Scientist: The target is glutaredoxin: MTDAVQQRIADIVNGNDVVLFMKGTPLFPQCGFSSRAIAILEHLGVAYDSVDVLQDQAIRQGIKAFSDWPTIPQLYVKGEFVGGSDIMMEMYEAGELQQLMADQGVAAAN

The starting nanobody, numbered sequentially along its chain, is: EVQLVESGGGLVQPGGSLTLSCAASGSTSSIDRMAWYRQAPGKKRELVAGINDLGKTGYMDSVKGRFTISRDNAKNSVYLQMNSLRAEDTAVYYCAAFVFFDPDDTPYWGQGTLVTVSS

Modelled complex:
């Protein structure tokens, strides 16, 4: 893992309010865990950006070290790692993810 | 469980139009995304267009501007309007439905409807 890759990831997560690192794209996810994460974000109605790690092997490997989290997808809100697909689902069902977005002032999707 | 029935395929001349329909039945409230795929002889099945339960759409590059996907939640149906058809659009078109929160993201499939674009 190189410092350059870690800096690229830091720039992405700190430069955007909500970022999901995923396999595939929002309408064409490439695994079930990524599709679940996107469905949650779409139903929250928040603005978000996504990074398709299948298009960038350095990011795919580097993001796991960046968060110390072994799997994809990974959600970041206001620069902070929130969790992967299972954590997102648990928080969403409990209303906690909705509250986090509100507390952080995350903009609604257009 | 979701069941899908396609209709609307047929023979059409280049430059022509067709509308494909797909009616869903069963556990339709669980459907997240619906999509059209196609498979030409000797080729792998490929995604053509998708639409989620909120109406957001996406298309493969070769059909943008020519095809339009739409969804009627009251009829549990999805449609593919195909305009300016070309010979390379000849394929069996399949409707697919993906249910919410399935970690395998395994679609339910229809039986397919054949579209032939030939002069």

All structures and binding effects here are computed rather than measured.

The first step changes binder aspartate 53 to leucine. What happens?

Colleague: Asp53, in CDR2, hydrogen-bonds to target His43. The replacement is disfavored by the calculation, so the starting design stays. No reliable pose emerges, though leucine's side chain cannot make that bond, which may explain the cost.

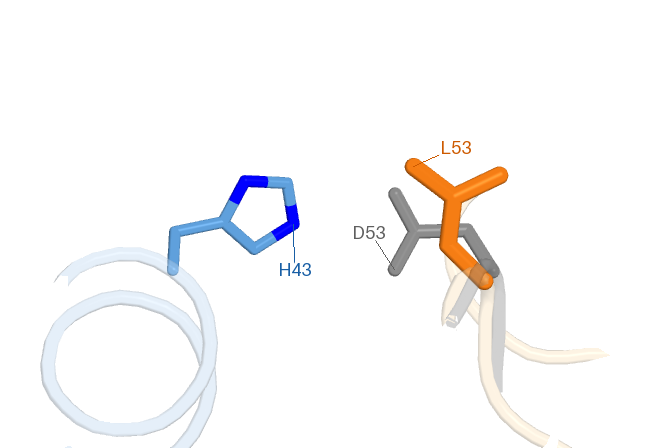
Aspartate 53 to leucine, laid onto the earlier pose beside target His43, with the old side chain gray, the new one orange and the target blue. Each close-up shows one of several predicted models, with close polar atoms joined by dashes; the description keeps to bonds found in a majority of the models.

Scientist: What about proline 103 to leucine, in the binder's CDR3?

Colleague: Pro103 rests on target Phe33 and shares a backbone hydrogen bond with target Gly32. This is a predicted gain, and it becomes the best design so far. Leu103 keeps those contacts and reaches target Arg36, so its longer nonpolar side chain probably covers more of the helix. Elsewhere, binder Arg33 picks up target Leu27, while binder Asp105 leaves Gly32.

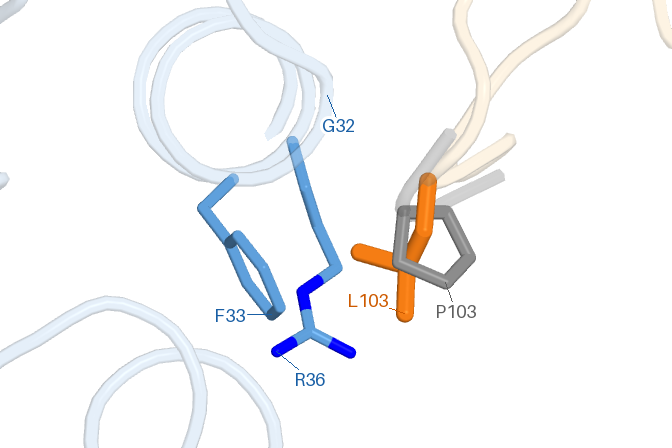
Proline 103 to leucine, with target Gly32, Phe33 and Arg36.

Scientist: With Leu103 carried forward, how does aspartate 32 to tyrosine fare?

Colleague: Binder Asp32, in CDR1, only grazes target Ala39. Predicted binding is about the same, so aspartate stays. The tyrosine lies against target Ser35, Arg36 and Ala39 and hydrogen-bonds to the Arg36 backbone. But the pose shifts, and although other contacts form, binder Arg33 loses its bonds to target Leu27 and Ser35. The gains and losses seem to cancel.

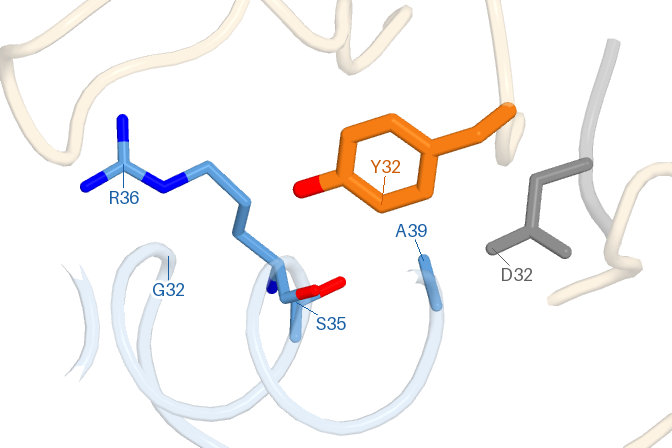
Aspartate 32 to tyrosine, with target Gly32, Ser35, Arg36 and Ala39.

Scientist: And aspartate 53 to leucine, now that the binder has Leu103?

Colleague: Asp53 still bonds to target His43 beforehand. The predicted loss is large, and the replacement is dropped. The binder cannot be placed with confidence, but losing that polar contact is again a plausible cause.

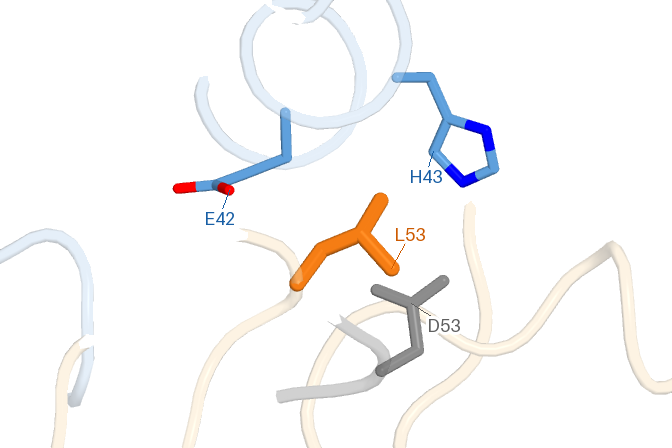
Aspartate 53 to leucine, with target Glu42 and His43.

Scientist: Next door in CDR2, what does asparagine 52 to threonine do?

Colleague: Binder Asn52 sits against target Leu27. With threonine, the design is far less likely to bind, by the model. There is no dependable structure to explain it. Threonine branches close to the backbone and may fit poorly among its present neighbors.

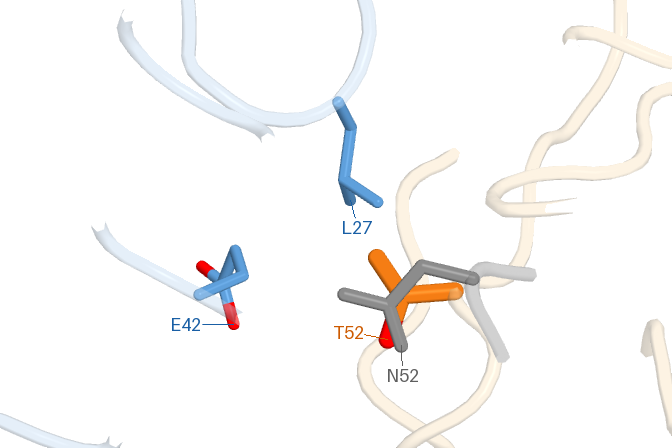
Asparagine 52 to threonine, with target Leu27 and Glu42.

Scientist: Suppose the binder takes both aspartate 32 to tyrosine and aspartate 53 to leucine.

Colleague: Asp32 brushes target Ala39, and Asp53 bonds to target His43. The calculation strongly disfavors the pair and leaves the pose uncertain. Leu53 alone is already costly in this design, and tyrosine evidently does not rescue it.

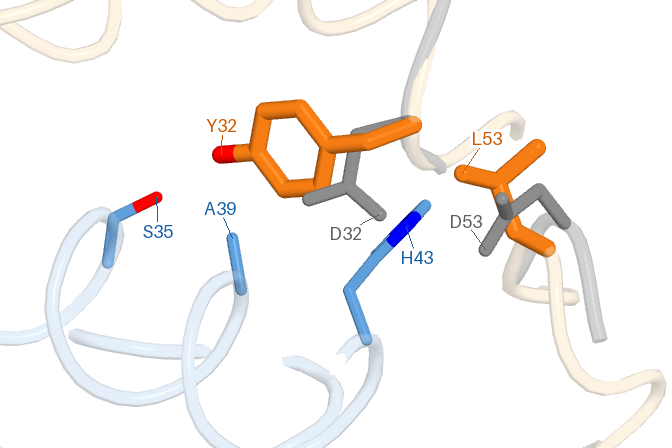
Aspartate 32 to tyrosine and aspartate 53 to leucine, laid onto the earlier pose with target Ser35, Ala39 and His43.

Scientist: What follows from arginine 33 to threonine, in CDR1?

Colleague: Binder Arg33 lies along target Leu27 and Pro29, hydrogen-bonding to the Leu27 backbone and to target Ser35. Predicted binding is much weaker, so arginine stays. No clear pose results, but threonine is probably too short to span the target's loop and the adjoining helix.

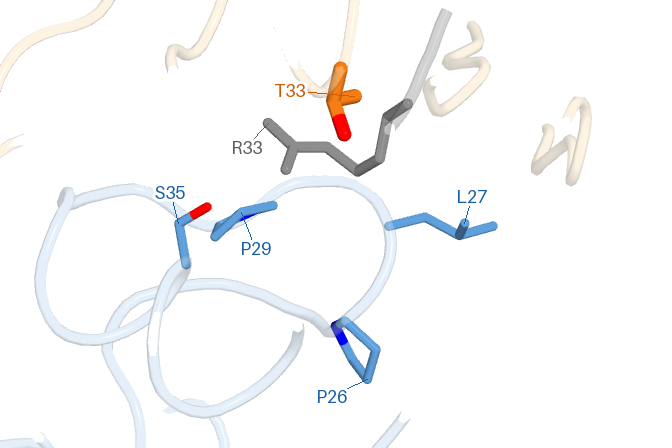
Arginine 33 to threonine, with target Pro26, Leu27, Pro29 and Ser35.

Scientist: How about binder aspartate 53 to histidine?

Colleague: The contact at stake is again the hydrogen bond to target His43. The result is a predicted loss, with no trustworthy arrangement to inspect. Histidine can form hydrogen bonds, but it is bulkier and lacks the negative charge, so it may be a poorer partner there.

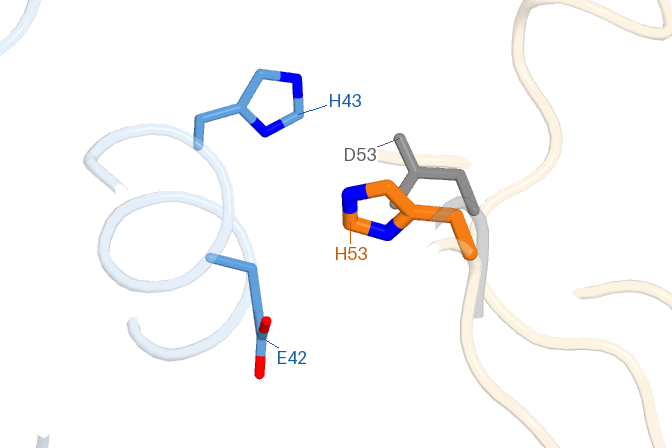
Aspartate 53 to histidine, with target Glu42 and His43.

Scientist: This step pairs lysine 56 to arginine with leucine 103 to aspartate. What comes of it?

Colleague: Binder Lys56, in CDR2, forms a salt bridge with target Glu42, while Leu103 meets target Gly32, Phe33 and Arg36. The modelled interface deteriorates sharply, and the binder finds no convincing position. Arginine keeps the positive charge with a different shape, and aspartate would put a charge beside an aromatic ring. Either could be responsible.

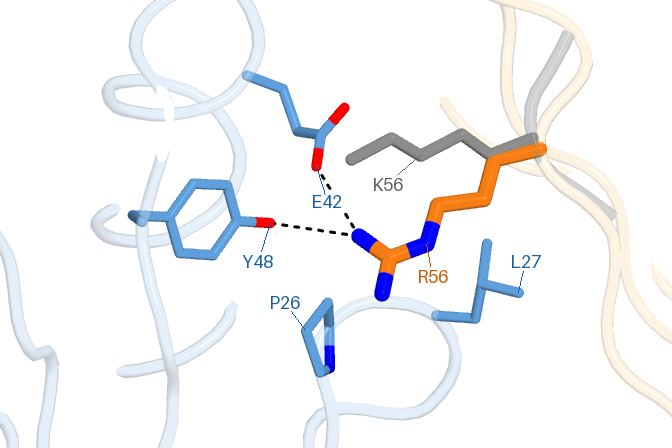
Lysine 56 to arginine, with target Pro26, Leu27, Glu42 and Tyr48.

Scientist: And isoleucine 51 to leucine, together with phenylalanine 100 to asparagine?

Colleague: In the binder, CDR2's Ile51 hardly reaches target Leu27, whereas CDR3's Phe100 presses on target Ala39 and His43. This is a large predicted loss, with the pose unresolved. Trading a broad ring for a small polar group plausibly removes helix packing, though the two replacements are not separated.

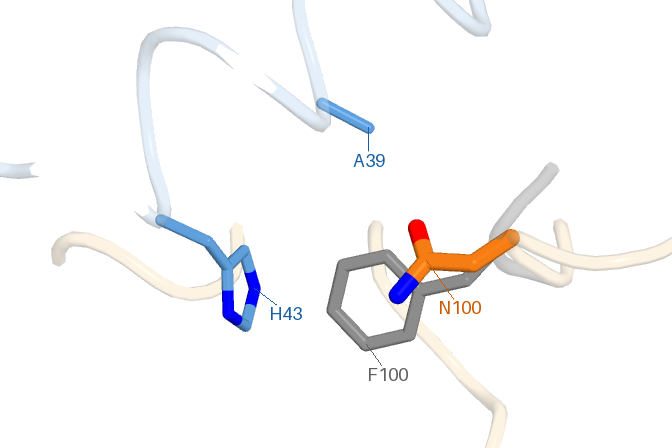
Phenylalanine 100 to asparagine, laid onto the earlier pose with target Ala39 and His43.

Scientist: What about threonine 57 to glutamate with phenylalanine 100 to glycine?

Colleague: Binder Thr57, in CDR2, skims target Leu27, and Phe100 covers target Ala39 and His43. The pair is less likely to bind, by the model, and its contacts cannot be read reliably. Glycine removes the ring and may loosen CDR3, although the new charge at 57 could also contribute.

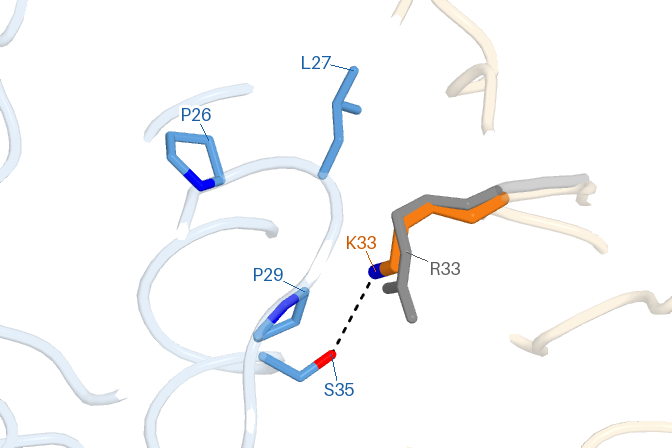
Arginine 33 to lysine, with target Pro26, Leu27, Pro29 and Ser35.

Scientist: Just before that pair in the series comes arginine 33 to lysine. How does that step fare?

Colleague: Binder Arg33 bridges target Leu27, Pro29 and Ser35. Lysine is strongly disfavored by the calculation and yields no settled pose. Positive charge alone seems insufficient, perhaps because arginine's flat end group donates hydrogen bonds over a wider span. Neither this nor the pair at 57 and 100 is kept.

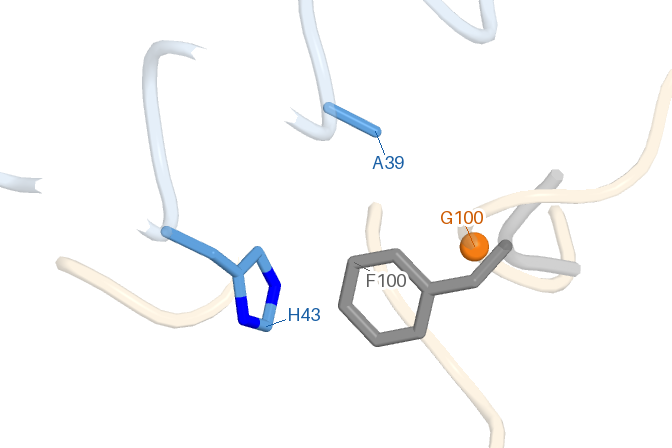
Phenylalanine 100 to glycine, with target Ala39 and His43.

Scientist: In CDR3, what do phenylalanine 101 to methionine and aspartate 102 to glycine do?

Colleague: Binder Phe101 contacts target Arg36, Ala39 and Met89, while Asp102 just brushes target Gly32. Predicted binding is far weaker, and the placement is doubtful. Lost ring packing, a more flexible loop or both could account for it.

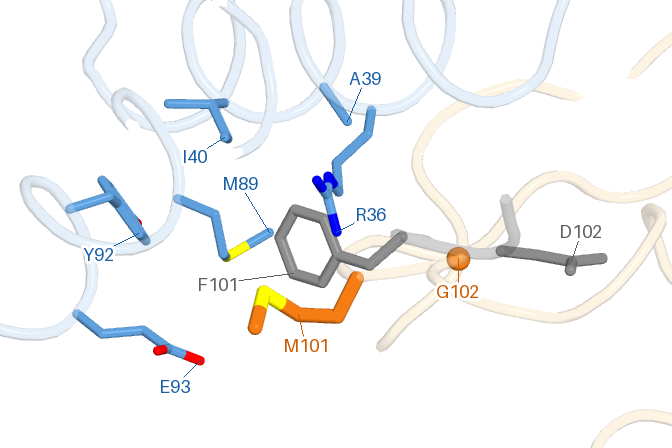
Phenylalanine 101 to methionine and aspartate 102 to glycine, with target Arg36, Ala39, Ile40, Met89, Tyr92 and Glu93.

Scientist: The best design so far still carries only Leu103. What if it takes asparagine 52 to threonine and aspartate 53 to leucine together?

Colleague: Binder Asn52 touches target Leu27, and Asp53 bonds to target His43. The modelled interface improves greatly, and both replacements are carried forward. Thr52 fits against target Pro26, Leu27 and Glu42, hydrogen-bonding to that glutamate. Leu53 lies against target Glu42 and His43, and the backbones of binder Leu53 and Leu54 also bond to Glu42. His43 gains a bond to the backbone of binder Ile31.

In exchange, binder Lys56 loses its salt bridge, Phe101 leaves target Arg36, and Leu103 loses its bond to target Gly32. Each replacement alone is a large predicted loss, so they apparently cooperate, perhaps by letting CDR2 settle around Glu42.

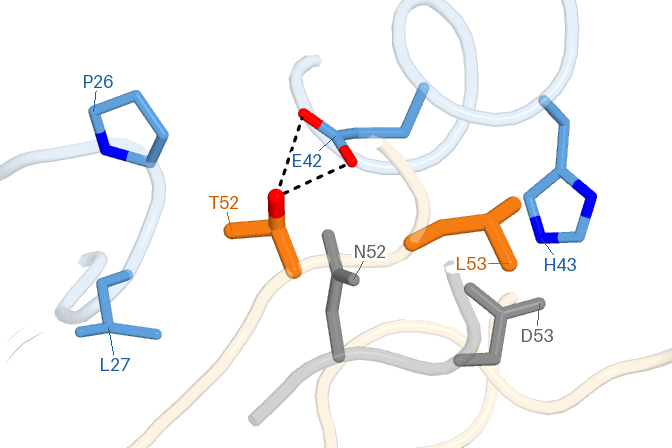
Asparagine 52 to threonine and aspartate 53 to leucine, with target Pro26, Leu27, Glu42 and His43.

Scientist: From there, how do glycine 58 to leucine and leucine 103 to tyrosine fare?

Colleague: Binder Gly58, in CDR2, scarcely meets target Leu27, while Leu103 rests on target Gly32, Phe33 and Arg36. The predicted loss is large, so neither is kept. Leu58 reaches target Leu27 and Phe28, but Tyr103 only grazes Gly32. The lost helix packing may outweigh the added loop contact, though bulk at 58 could itself be harmful.

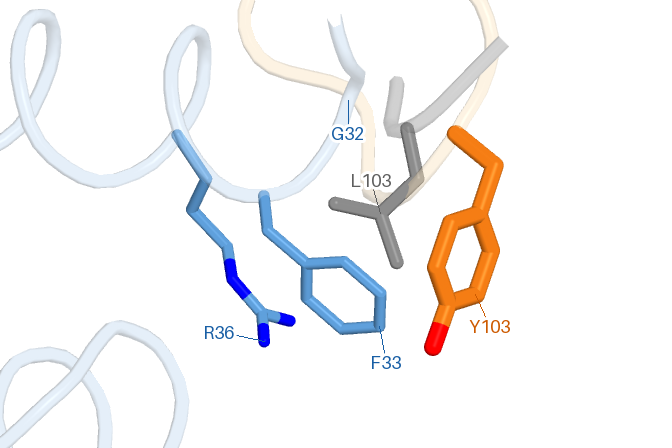
Leucine 103 to tyrosine, with target Gly32, Phe33 and Arg36.

Scientist: What does leucine 53 to serine do?

Colleague: Binder Leu53 leans on target Glu42 and His43, with its backbone bonded to Glu42. Serine is heavily disfavored by the calculation, and no firm pose emerges. It offers the same backbone group, which suggests that leucine's side chain matters when Thr52 is beside it.

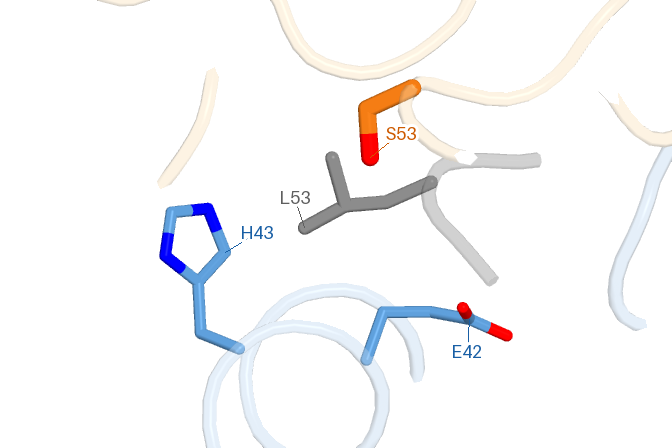
Leucine 53 to serine, with target Glu42 and His43.

Scientist: And arginine 33 to alanine?

Colleague: Binder Arg33 still engages target Leu27, Pro29 and Ser35. The variant is much less likely to bind, by the model. Alanine makes no lasting target contact. Binder Leu54 gains target Tyr48, but binder Ile31 and Phe100 lose target His43 and Met89, respectively. Arginine may therefore also steady the wider interface.

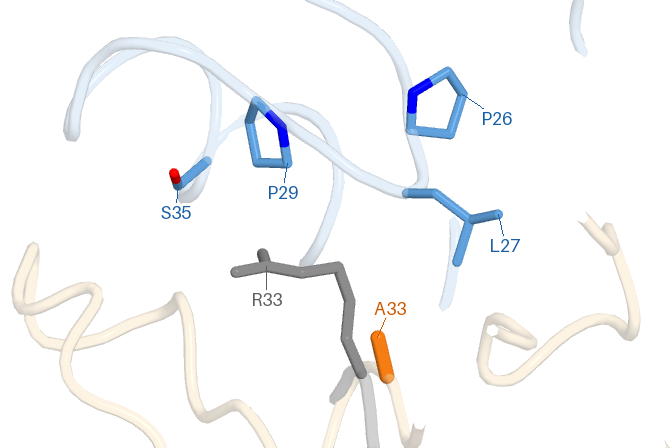
Arginine 33 to alanine, with target Pro26, Leu27, Pro29 and Ser35.

Scientist: What about aspartate 32 to phenylalanine?

Colleague: Binder Asp32 now sits on target Ala39, close to the like charge of target Glu42. Predicted binding is stronger, making this the best design so far. Phe32 settles against target Ile38 and Ala39, although binder Arg33 loses its bond to target Ser35. Nonpolar packing and relief of repulsion probably both help. Tyrosine's neutral result comes before the CDR2 replacements, so the two rings are not directly compared.

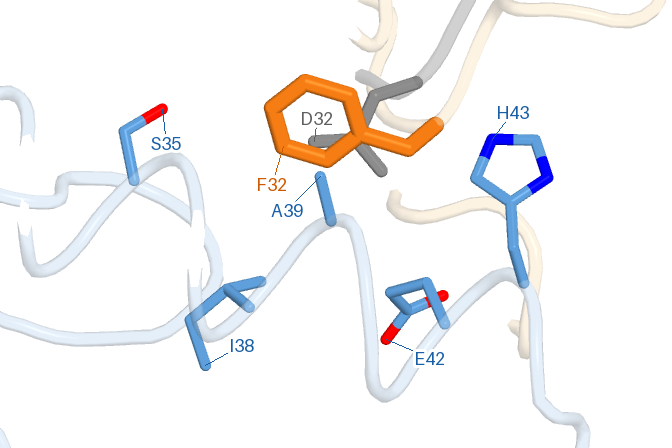
Aspartate 32 to phenylalanine, with target Ser35, Ile38, Ala39, Glu42 and His43.

Scientist: Which design is best overall?

Colleague: The one with Phe32, Thr52, Leu53 and Leu103. It is a large predicted gain over the start, with moderate confidence in the modelled interface. Its sequence is: EVQLVESGGGLVQPGGSLTLSCAASGSTSSIFRMAWYRQAPGKKRELVAGITLLGKTGYMDSVKGRFTISRDNAKNSVYLQMNSLRAEDTAVYYCAAFVFFDLDDTPYWGQGTLVTVSS

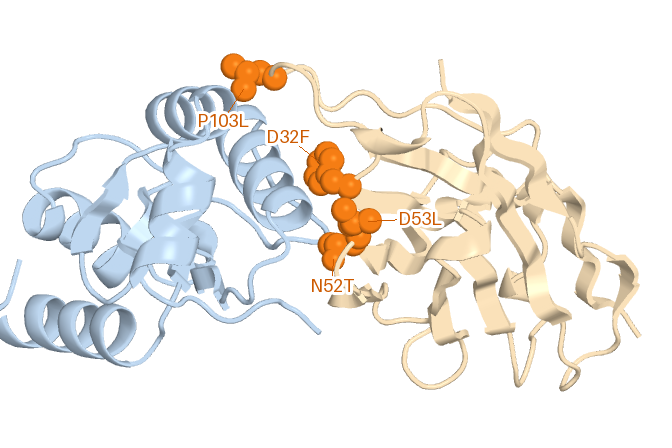
The whole final complex, with the target pale blue, the binder pale orange and side chains that differ from the start as orange spheres.

Scientist: So what does this target want from a binder?

Colleague: The predictions favor arginine at binder position 33, reaching the target loop at Leu27 and Pro29. They favor threonine at 52 and leucine at 53 as a pair, offering hydroxyl and backbone hydrogen bonds to target Glu42. Along the target helix they favor nonpolar side chains: phenylalanine at 32 against Ile38 and Ala39, leucine at 103 against Phe33 and Arg36, and probably phenylalanine at 100, which covers target Ala39, Ile40, His43, Met89 and Tyr92.

They argue against threonine, lysine or alanine at 33, either half of the CDR2 pair alone, and histidine or serine at 53 in the settings tried. Removing the rings at 100 or 101, or putting aspartate or tyrosine at 103, also looks unfavorable, though that evidence comes only from paired replacements.